The starting design is an 87-residue helical minibinder set against a cupredoxin domain-containing protein.

Target sequence: MSRASRRFFIAVATVLTLEACGDDILAPVEGTVFVSITDNAFQPETVAVSLGGSVRWTNQGTTLHSVVQDDGLWHSELLSPTWWFDVRFDDPGTFPYHCTLHQEAGTVIVQ

Starting binder sequence: MSLADILELMIKKAGLSPEEKEELEKIIVEILNKVPKEMGKAKASGKKGKVKWNKEEIKIIMEAILEALKDKMPKYYDPFKEIMNNA

A model of the two together, with the target as the first chain:
């Protein structure tokens, strides 16, 4: 029992660590800019990111949200509470976006 | 079409009140927290970037939505079923 239980714990811990690194706790790229999606706003509404940098949107509200670039350059699927969406920006510019379900809007400035 | 696009279309065509839209969104939150796990997909939390549902997965999720509407928002069952069949 104890020897089999110990091997089971080691295997489970290893699998959980790998799954956490790959699925649930994939760390954002260093220097990622964070945007919080509330039920009525993207916060901050306007963010700046360096060329080659990333933005992470996290749904911190209680309802469904989405993140859709106004000209169709990128889009999330539906984001349940706690879900997140990342975009890497390789081109300079101003990228307005919105939620398809509500009226909130925001802007990413890449420079 | 994505699930987000289909949902937006359904809300606009069915003419839900703000309160009914909120109720529908809560129903979908519950489904998205449950149905992907039942399909063996652990994408409801801790997403690794863009989540893309294939046609089969969208159908399963939409059928779960219809089943919930039967009980919780029966007025919208038939309109949503018709939109789904034509999408």
């Amino acid at each position: 029992m104890s020897r089999a239980s110990r091997r089971f714990f080691i295997a489970v811990a290893t699998v959980l660590t790998l799954e956490a690194c790959g699925d649930d706790i994939l760390a954002p790229v260093e220097g990622t800019v964070f945007v919080s999606i509330t039920d009525n706003a993207f916060q901050p509404e306007t963010v700046a990111v360096s060329l080659g940098g990333s933005v992470r949107w996290t749904n911190q509200g209680t309802t469904l949200h989405s993140v859709v670039q106004d000209d169709g350059l990128w889009h999330s699927e539906l984001l349940s509470p706690t879900w997140w969406f990342d975009v890497r920006f390789d081109d300079p510019g101003t990228f307005p976006y919105h939620c398809t379900l509500h009226q909130e809007a925001g802007t990413v400035i890449v420079q | 079409m994505s699930l987000a696009d289909i949902l937006e279309l359904m809300i606009k065509k069915a003419g839900l009140s703000p309160e009914e839209k909120e109720e529908l969104e809560k129903i979908i939150v519950e489904i998205l927290n449950k149905v992907p796990k039942e399909m063996g997909k652990a994408k409801a939390s801790g997403k690794k970037g863009k989540v893309k549902w294939n046609k089969e997965e969208i159908k399963i999720i939409m059928e779960a939505i219809l089943e919930a509407l039967k009980d919780k928002m029966p007025k919208y069952y038939d309109p949503f079923k018709e939109i789904m069949n034509n999408a």

On the binder's first helix, Leu3 and Ala4 make backbone hydrogen bonds to target Glu77 and join Leu7 around target Leu78. On the second, Glu25, Ile28 and Val29 surround target Leu64, while Lys21 and Glu25 hydrogen-bond to target Leu101 and His102 respectively. Binder Leu32, Ala44 and Trp53 gather at target Trp83. All structures and binding outcomes here come from computation, not experiment. Each mutant is built on the template, the best design up to that point.

Alanine 4 to methionine with leucine 32 to glutamine, versus the template: a large predicted advantage to the template. The mutant has no reliable placement. Binder Ala4 lies against target Leu78 and Leu32 against target Trp83, so extra bulk at the first site or a polar amide at the second could be responsible.

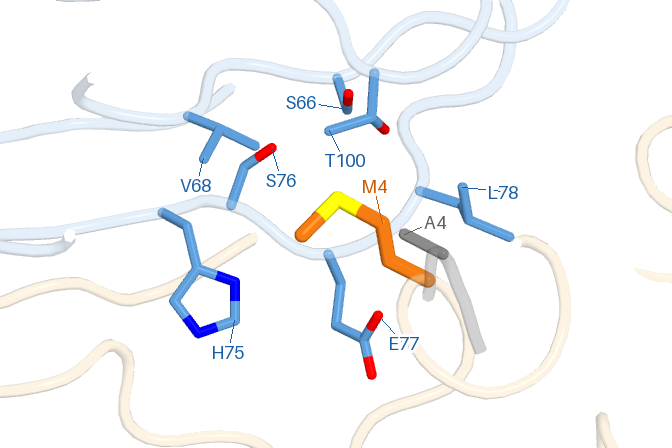
Alanine 4 to methionine near target Glu77 and Leu78, with the old side chain gray, the new one orange and target residues blue. Each close-up shows one of several predicted models, with close polar atoms joined by dashes; a bond that most other predictions lack is treated as absent in the text.

The set of glutamate 25 to isoleucine and lysine 52 to tyrosine is predicted to underperform the template by far. No convincing complex forms. Binder Lys52 has no stable contact to lose, which points to Glu25: isoleucine could still cover target Leu64 but cannot supply the hydrogen bond to target His102.

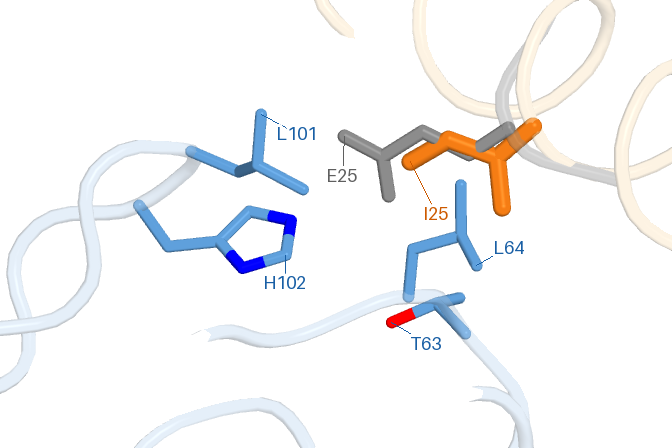
Glutamate 25 to isoleucine, overlaid on the earlier pose, near target Leu64 and His102.

With lysine 26 to glutamine, the predicted grip on the target tightens. The lysine has no lasting partner, whereas the glutamine hydrogen-bonds to the backbone of target Thr62 as the binder shifts. A shorter, neutral amide seems to suit this loop, and the mutant becomes the template.

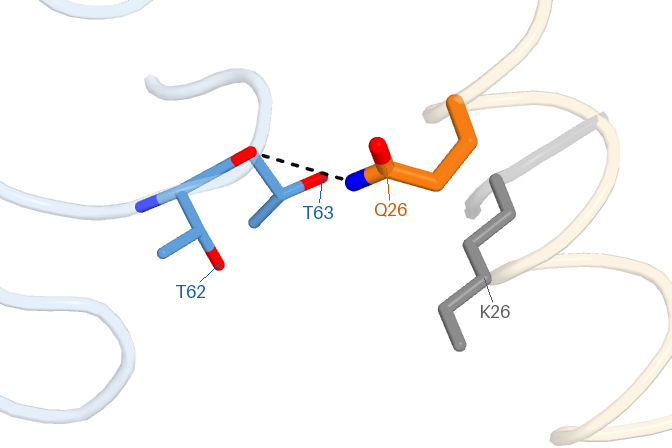
Lysine 26 to glutamine beside target Thr62 and Thr63.

Leucine 24 to phenylalanine, asparagine 33 to aspartate, lysine 34 to glutamate and methionine 39 to tyrosine, versus the template: predicted advantage to the mutant. On the third helix, Tyr39 reaches target Leu16, where methionine had no regular contact. Glu34 grazes target Ser5 and Phe9, Asp33 gives up a faint touch on target Ser80, and Phe24 stays off the interface. The binder resettles, bringing Glu38 onto target Leu26 and Lys41 onto target Thr82. The wider footprint may explain the gain, and all four substitutions carry forward.

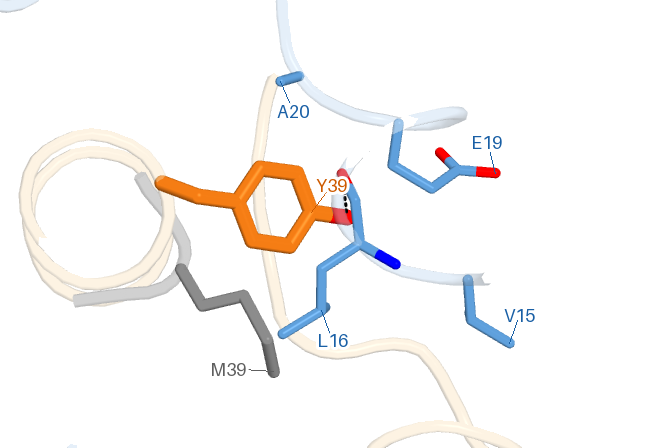
Methionine 39 to tyrosine near target Val15 and Leu16, with the old binder overlaid on the new pose.

The pair alanine 4 to methionine and lysine 21 to glutamine is predicted to outperform the template. Met4 keeps the backbone bond to target Glu77 and extends to target Ser66 and Val68, plausibly filling space that alanine cannot. Gln21 preserves the bond to the backbone of target Leu101, and binder Glu8 gains one to target Thr100. Both substitutions are kept. Since methionine fits here, the first mutant's loss more likely stems from Gln32.

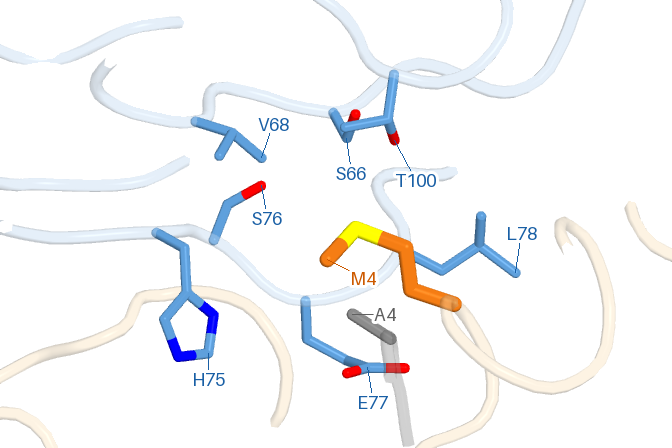
Alanine 4 to methionine among target Ser66, Val68 and Glu77.

With valine 51 to isoleucine, the modelled grip neither tightens nor loosens appreciably. Neither side chain engages the target from this binder loop, and the template keeps valine.

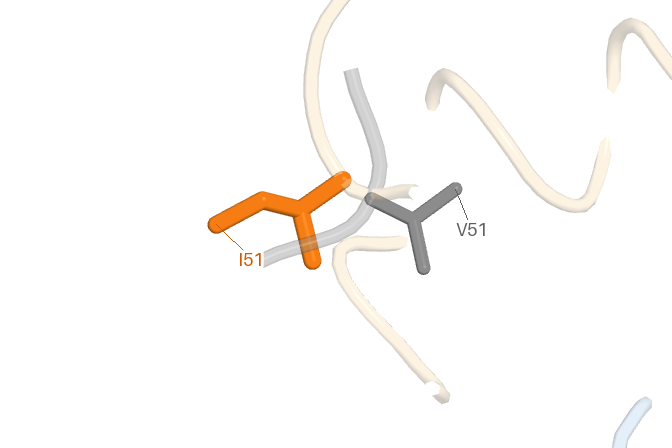
Valine 51 to isoleucine, with no target residue near enough to draw.

Leucine 3 to asparagine, tyrosine 39 to tryptophan, alanine 42 to valine and serine 45 to tyrosine, versus the template: predicted advantage to the template. In a shifted pose, Asn3 loses the bond to target Glu77, Trp39 keeps target Val12 but not Leu16, and Val42 has no partner. Ser45 had rested on target Trp84 and paired backbones with target Asp86, whereas Tyr45 only brushes target Ile25 and Trp83. The cost may be spread over several sites.

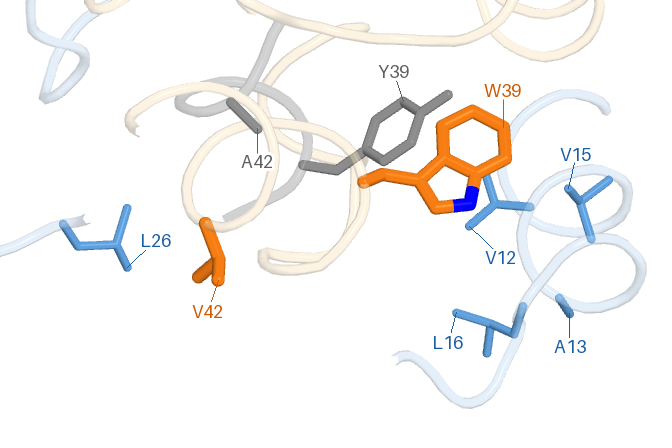
Tyrosine 39 to tryptophan and alanine 42 to valine near target Val12, Leu16 and Leu26.

The set of glycine 46 to leucine, glutamate 57 to proline, glutamate 63 to valine and glutamate 67 to aspartate is predicted to fall far short of the template. Its position on the target is uncertain. Apart from Glu67 against target Met1, the original residues make only glancing contacts, which explain little. Proline in the fourth helix, or the loss of a flexible loop glycine, may disturb the binder's fold.

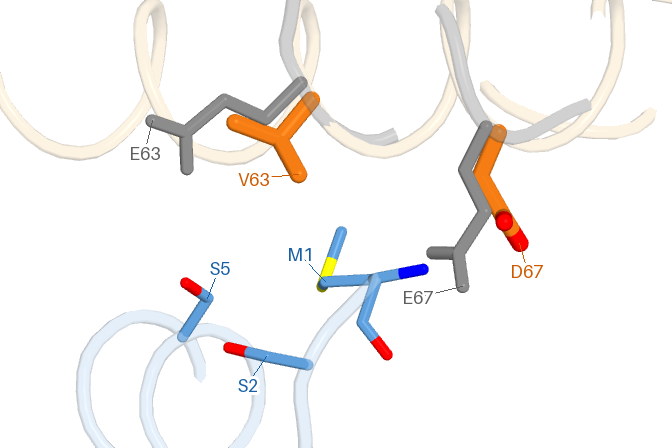
Glutamate 67 to aspartate and glutamate 63 to valine, overlaid on the earlier pose, near target Met1 and Ser5.

With glutamine 21 to glutamate and valine 29 to asparagine, the predicted grip loosens sharply. No dependable pose remains. Val29 normally nestles among target Thr63, Leu64 and Pro81, a largely nonpolar patch that probably disfavors asparagine. Glutamate also lacks the hydrogen-bond donor that both lysine and glutamine can offer the backbone of target Leu101.

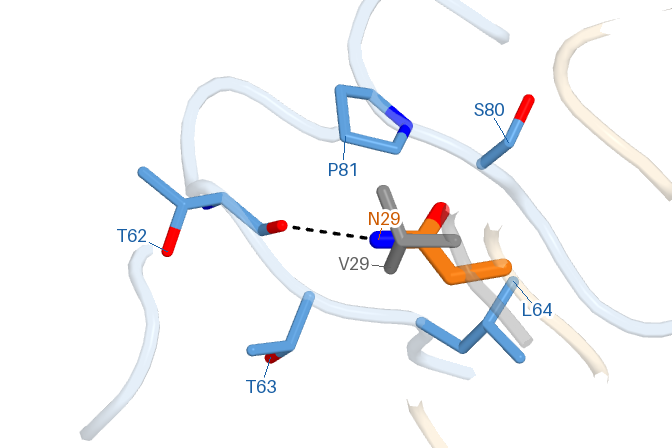
Valine 29 to asparagine beside target Thr63, Leu64 and Pro81.

Leucine 3 to lysine with serine 45 to tyrosine, versus the template: a large predicted advantage to the template. Both positions disengage, giving up their backbone bonds to target Glu77 and Asp86. As the binder moves, its Met4 leaves target Ser66 and Val68, and its Asp5 nears the like-charged target Glu77. New contacts, such as binder Ile11 on target Leu101, apparently do not compensate.

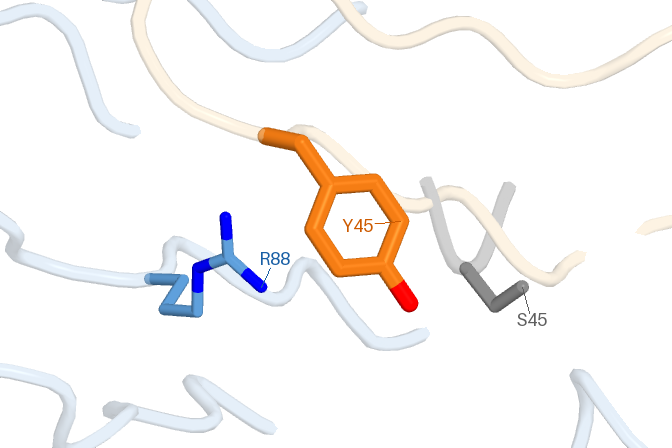
Serine 45 to tyrosine near target Arg88, with the old binder overlaid on the new pose.

The set of glutamate 25 to aspartate, isoleucine 28 to methionine, glutamate 56 to valine and alanine 64 to glycine is predicted to underperform the template heavily. It cannot be placed with confidence. Aspartate may be too short for the bonds Glu25 makes to target Thr63 and His102, and methionine may fit target Leu64 less snugly. The other two substitutions alter fourth-helix residues that meet target Phe8 and Met1, so the cause is not isolated.

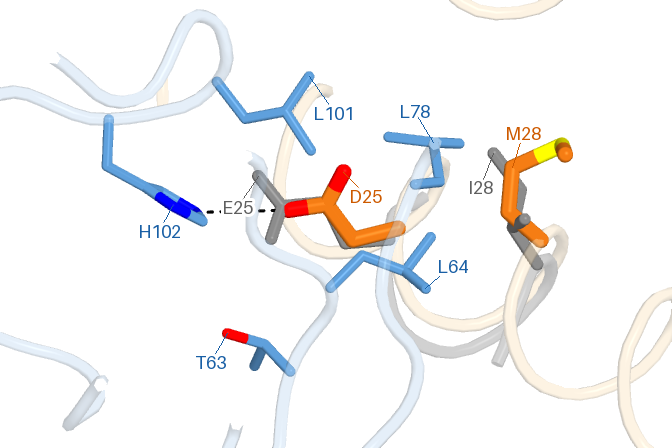
Glutamate 25 to aspartate and isoleucine 28 to methionine near target Thr63, Leu64 and His102.

With serine 2 to histidine and alanine 44 to phenylalanine, the computed grip loosens. Both sites gain contacts: His2 hydrogen-bonds to target Glu77, and Phe44 meets target Glu77 as well as Trp83. However, the binder shifts, taking Met4 off target Val68, Leu7 off target Leu101 and Lys41 off target Trp83. The added bulk seems to cost more elsewhere than it earns locally.

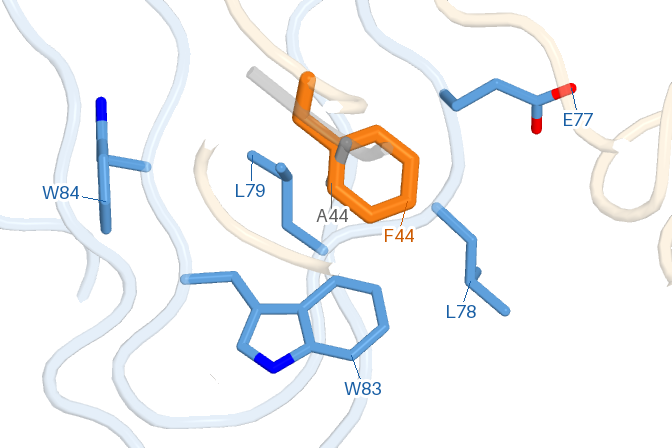
Alanine 44 to phenylalanine beside target Glu77 and Trp83.

Glutamate 8 to valine, valine 29 to alanine, tyrosine 39 to phenylalanine and serine 45 to glycine, versus the template: predicted advantage to the template. Val8 cannot keep the hydrogen bond to target Thr100, and Ala29 only skims target Leu64 and Pro81. Phe39 and Gly45 come away from the target. The repositioned second helix gains contacts around target Thr63 and Leu64, but Gln26 loses its bond to target Thr62.

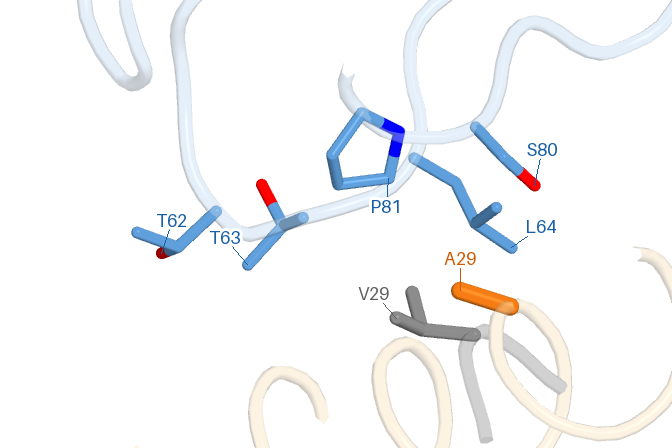
Valine 29 to alanine near target Leu64, Ser80 and Pro81.

The pair valine 29 to alanine and serine 45 to glycine is predicted to trail the template by a wide margin. No trustworthy pose emerges. Trimming these side chains probably thins the packing at target Leu64, Pro81 and Trp84. The contacts do not explain why the pair fares worse alone than within the previous mutant.

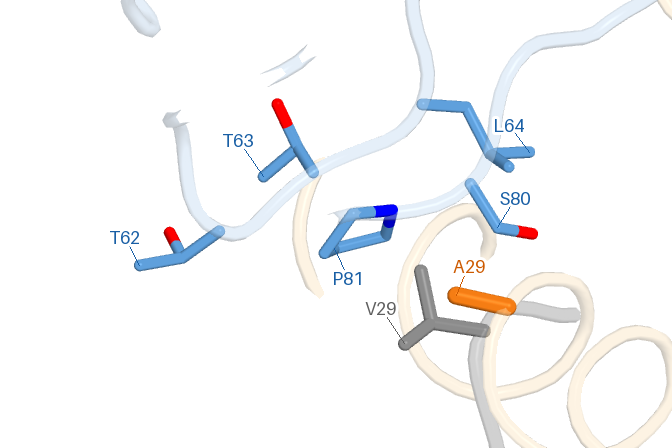
Valine 29 to alanine beside target Thr63, Leu64 and Pro81.

With methionine 4 to histidine and glutamine 21 to valine, the expected grip loosens. His4 keeps the backbone bond to target Glu77 but trades target Ser66 and Val68 for Leu78, Thr100 and Leu101. It hydrogen-bonds to target Thr100 while binder Glu8 loses that bond, so the gain may be only an exchange. Valine's side chain cannot replace Gln21's bond to target Leu101.

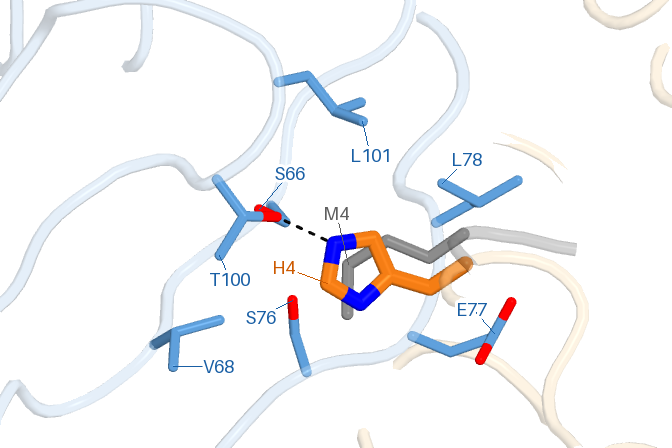
Methionine 4 to histidine among target Val68, Glu77, Leu78 and Thr100.

Proline 36 to alanine, versus the template: roughly a tie in predicted binding. This loop position moves from target Ala13 to Trp83 as the pose changes. Binder Asp33 gains hydrogen bonds to target Ser80 and Trp83, while binder Met4 and Leu7 lose some packing. The effects appear to cancel, and proline stays.

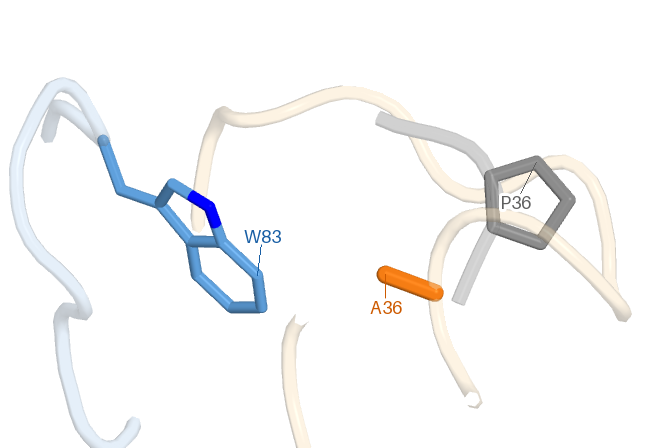
Proline 36 to alanine near target Trp83, with the old binder overlaid on the new pose.

The set of leucine 3 to arginine, leucine 7 to asparagine, glutamate 8 to aspartate and glutamate 67 to glycine is predicted to underperform the template greatly. With no clear bound arrangement, several causes are plausible. Asn7 brings a polar group to target Leu78 and Leu101, Asp8 may not reach target Thr100, Arg3 may unsettle the backbone bond to target Glu77, and Gly67 offers target Met1 no side chain.

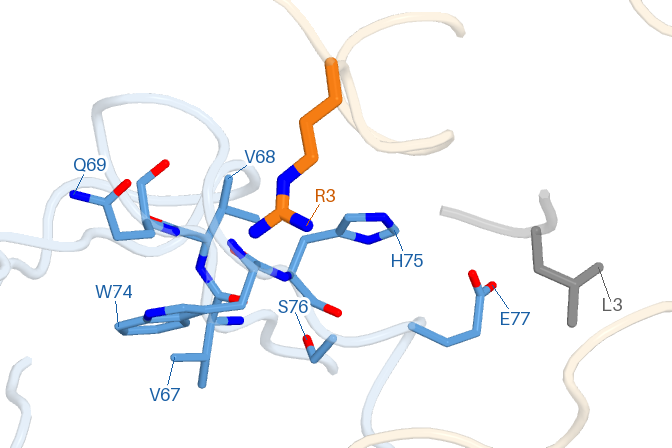
Leucine 3 to arginine, overlaid on the earlier pose, near target His75, Ser76 and Glu77.

With leucine 3 to phenylalanine, glutamate 25 to aspartate, alanine 42 to leucine and serine 45 to alanine, the predicted grip loosens drastically. The binder finds no definite seat, as in the earlier Asp25 mutant, again suggesting that reaching target Thr63 and His102 takes glutamate's length. The changes beside target Glu77, Leu26 and Trp84 could also contribute.

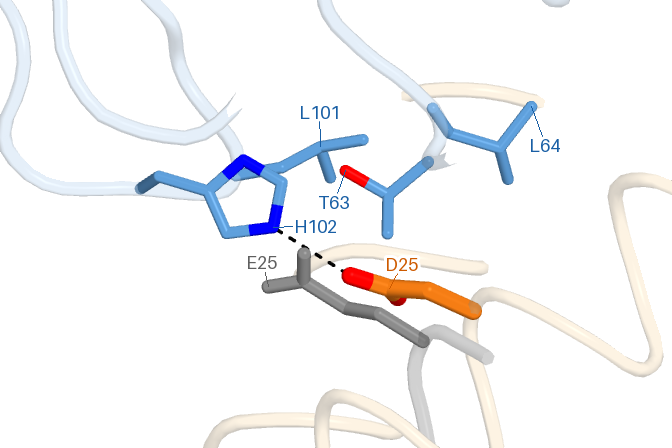
Glutamate 25 to aspartate near target Thr63, Leu64 and His102.

The set of leucine 7 to valine, lysine 37 to aspartate, alanine 42 to methionine and lysine 47 to proline is predicted to outperform the template. Where Ala42 only grazed target Leu26, Met42 lies against target Val15 and Ile25. Val7 holds target Leu78 but not Leu101, Asp37 lightly meets target Trp83, and Pro47 gives up a bond to the backbone of target Ile25. In the adjusted pose, binder Glu34 hydrogen-bonds to target Ser5. The new nonpolar packing may outweigh the losses, though no substitution is tested alone. All four are kept.

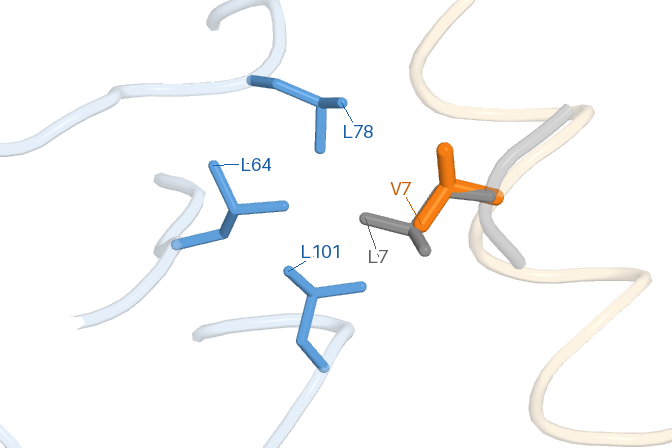
Leucine 7 to valine among target Leu64, Leu78 and Leu101.

This mutant is the best design overall, with a confidently modelled interface and far better predicted binding than the start. Its sequence: MSLMDIVELMIKKAGLSPEEQEEFEQIIVEILDEVPDEYGKMKASGPKGKVKWNKEEIKIIMEAILEALKDKMPKYYDPFKEIMNNA

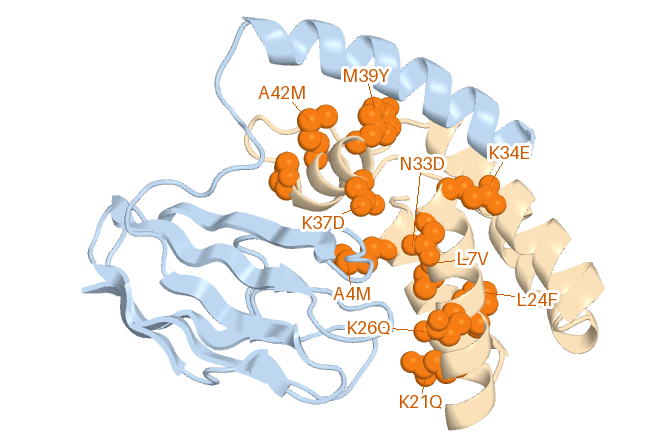
The final complex, with the target pale blue, the binder pale orange and side chains that differ from the start as orange spheres.

The predictions favor a binder that covers target Leu64, Leu78 and Trp83 with nonpolar side chains and hydrogen-bonds to the nearby loops. On the first helix, that means Leu3 and a long, flexible Met4, both bonded through the backbone to target Glu77, an aliphatic residue at position 7, and Glu8 for target Thr100. On the second, it means hydrophobic Ile28, Val29 and Leu32, a donor at position 21 for target Leu101, full-length Glu25 for target Thr63 and His102, and Gln26 for target Thr62. Binder Ala44 and Trp53 cover target Trp83, while Tyr39, Met42, Ile60 and Ile61 extend the packing along the target helix bearing Phe8, Val12 and Val15.

The predictions disfavor polar residues at binder positions 3, 7, 29 and 32, shorter side chains at 25 and 29, and bulky rings at 44 and 45. Every mutant that replaces binder Ser45 loses ground, although that residue is not among the final contacts. Most of these preferences are inferred from grouped substitutions, and they suggest judging any new contact by what it displaces elsewhere.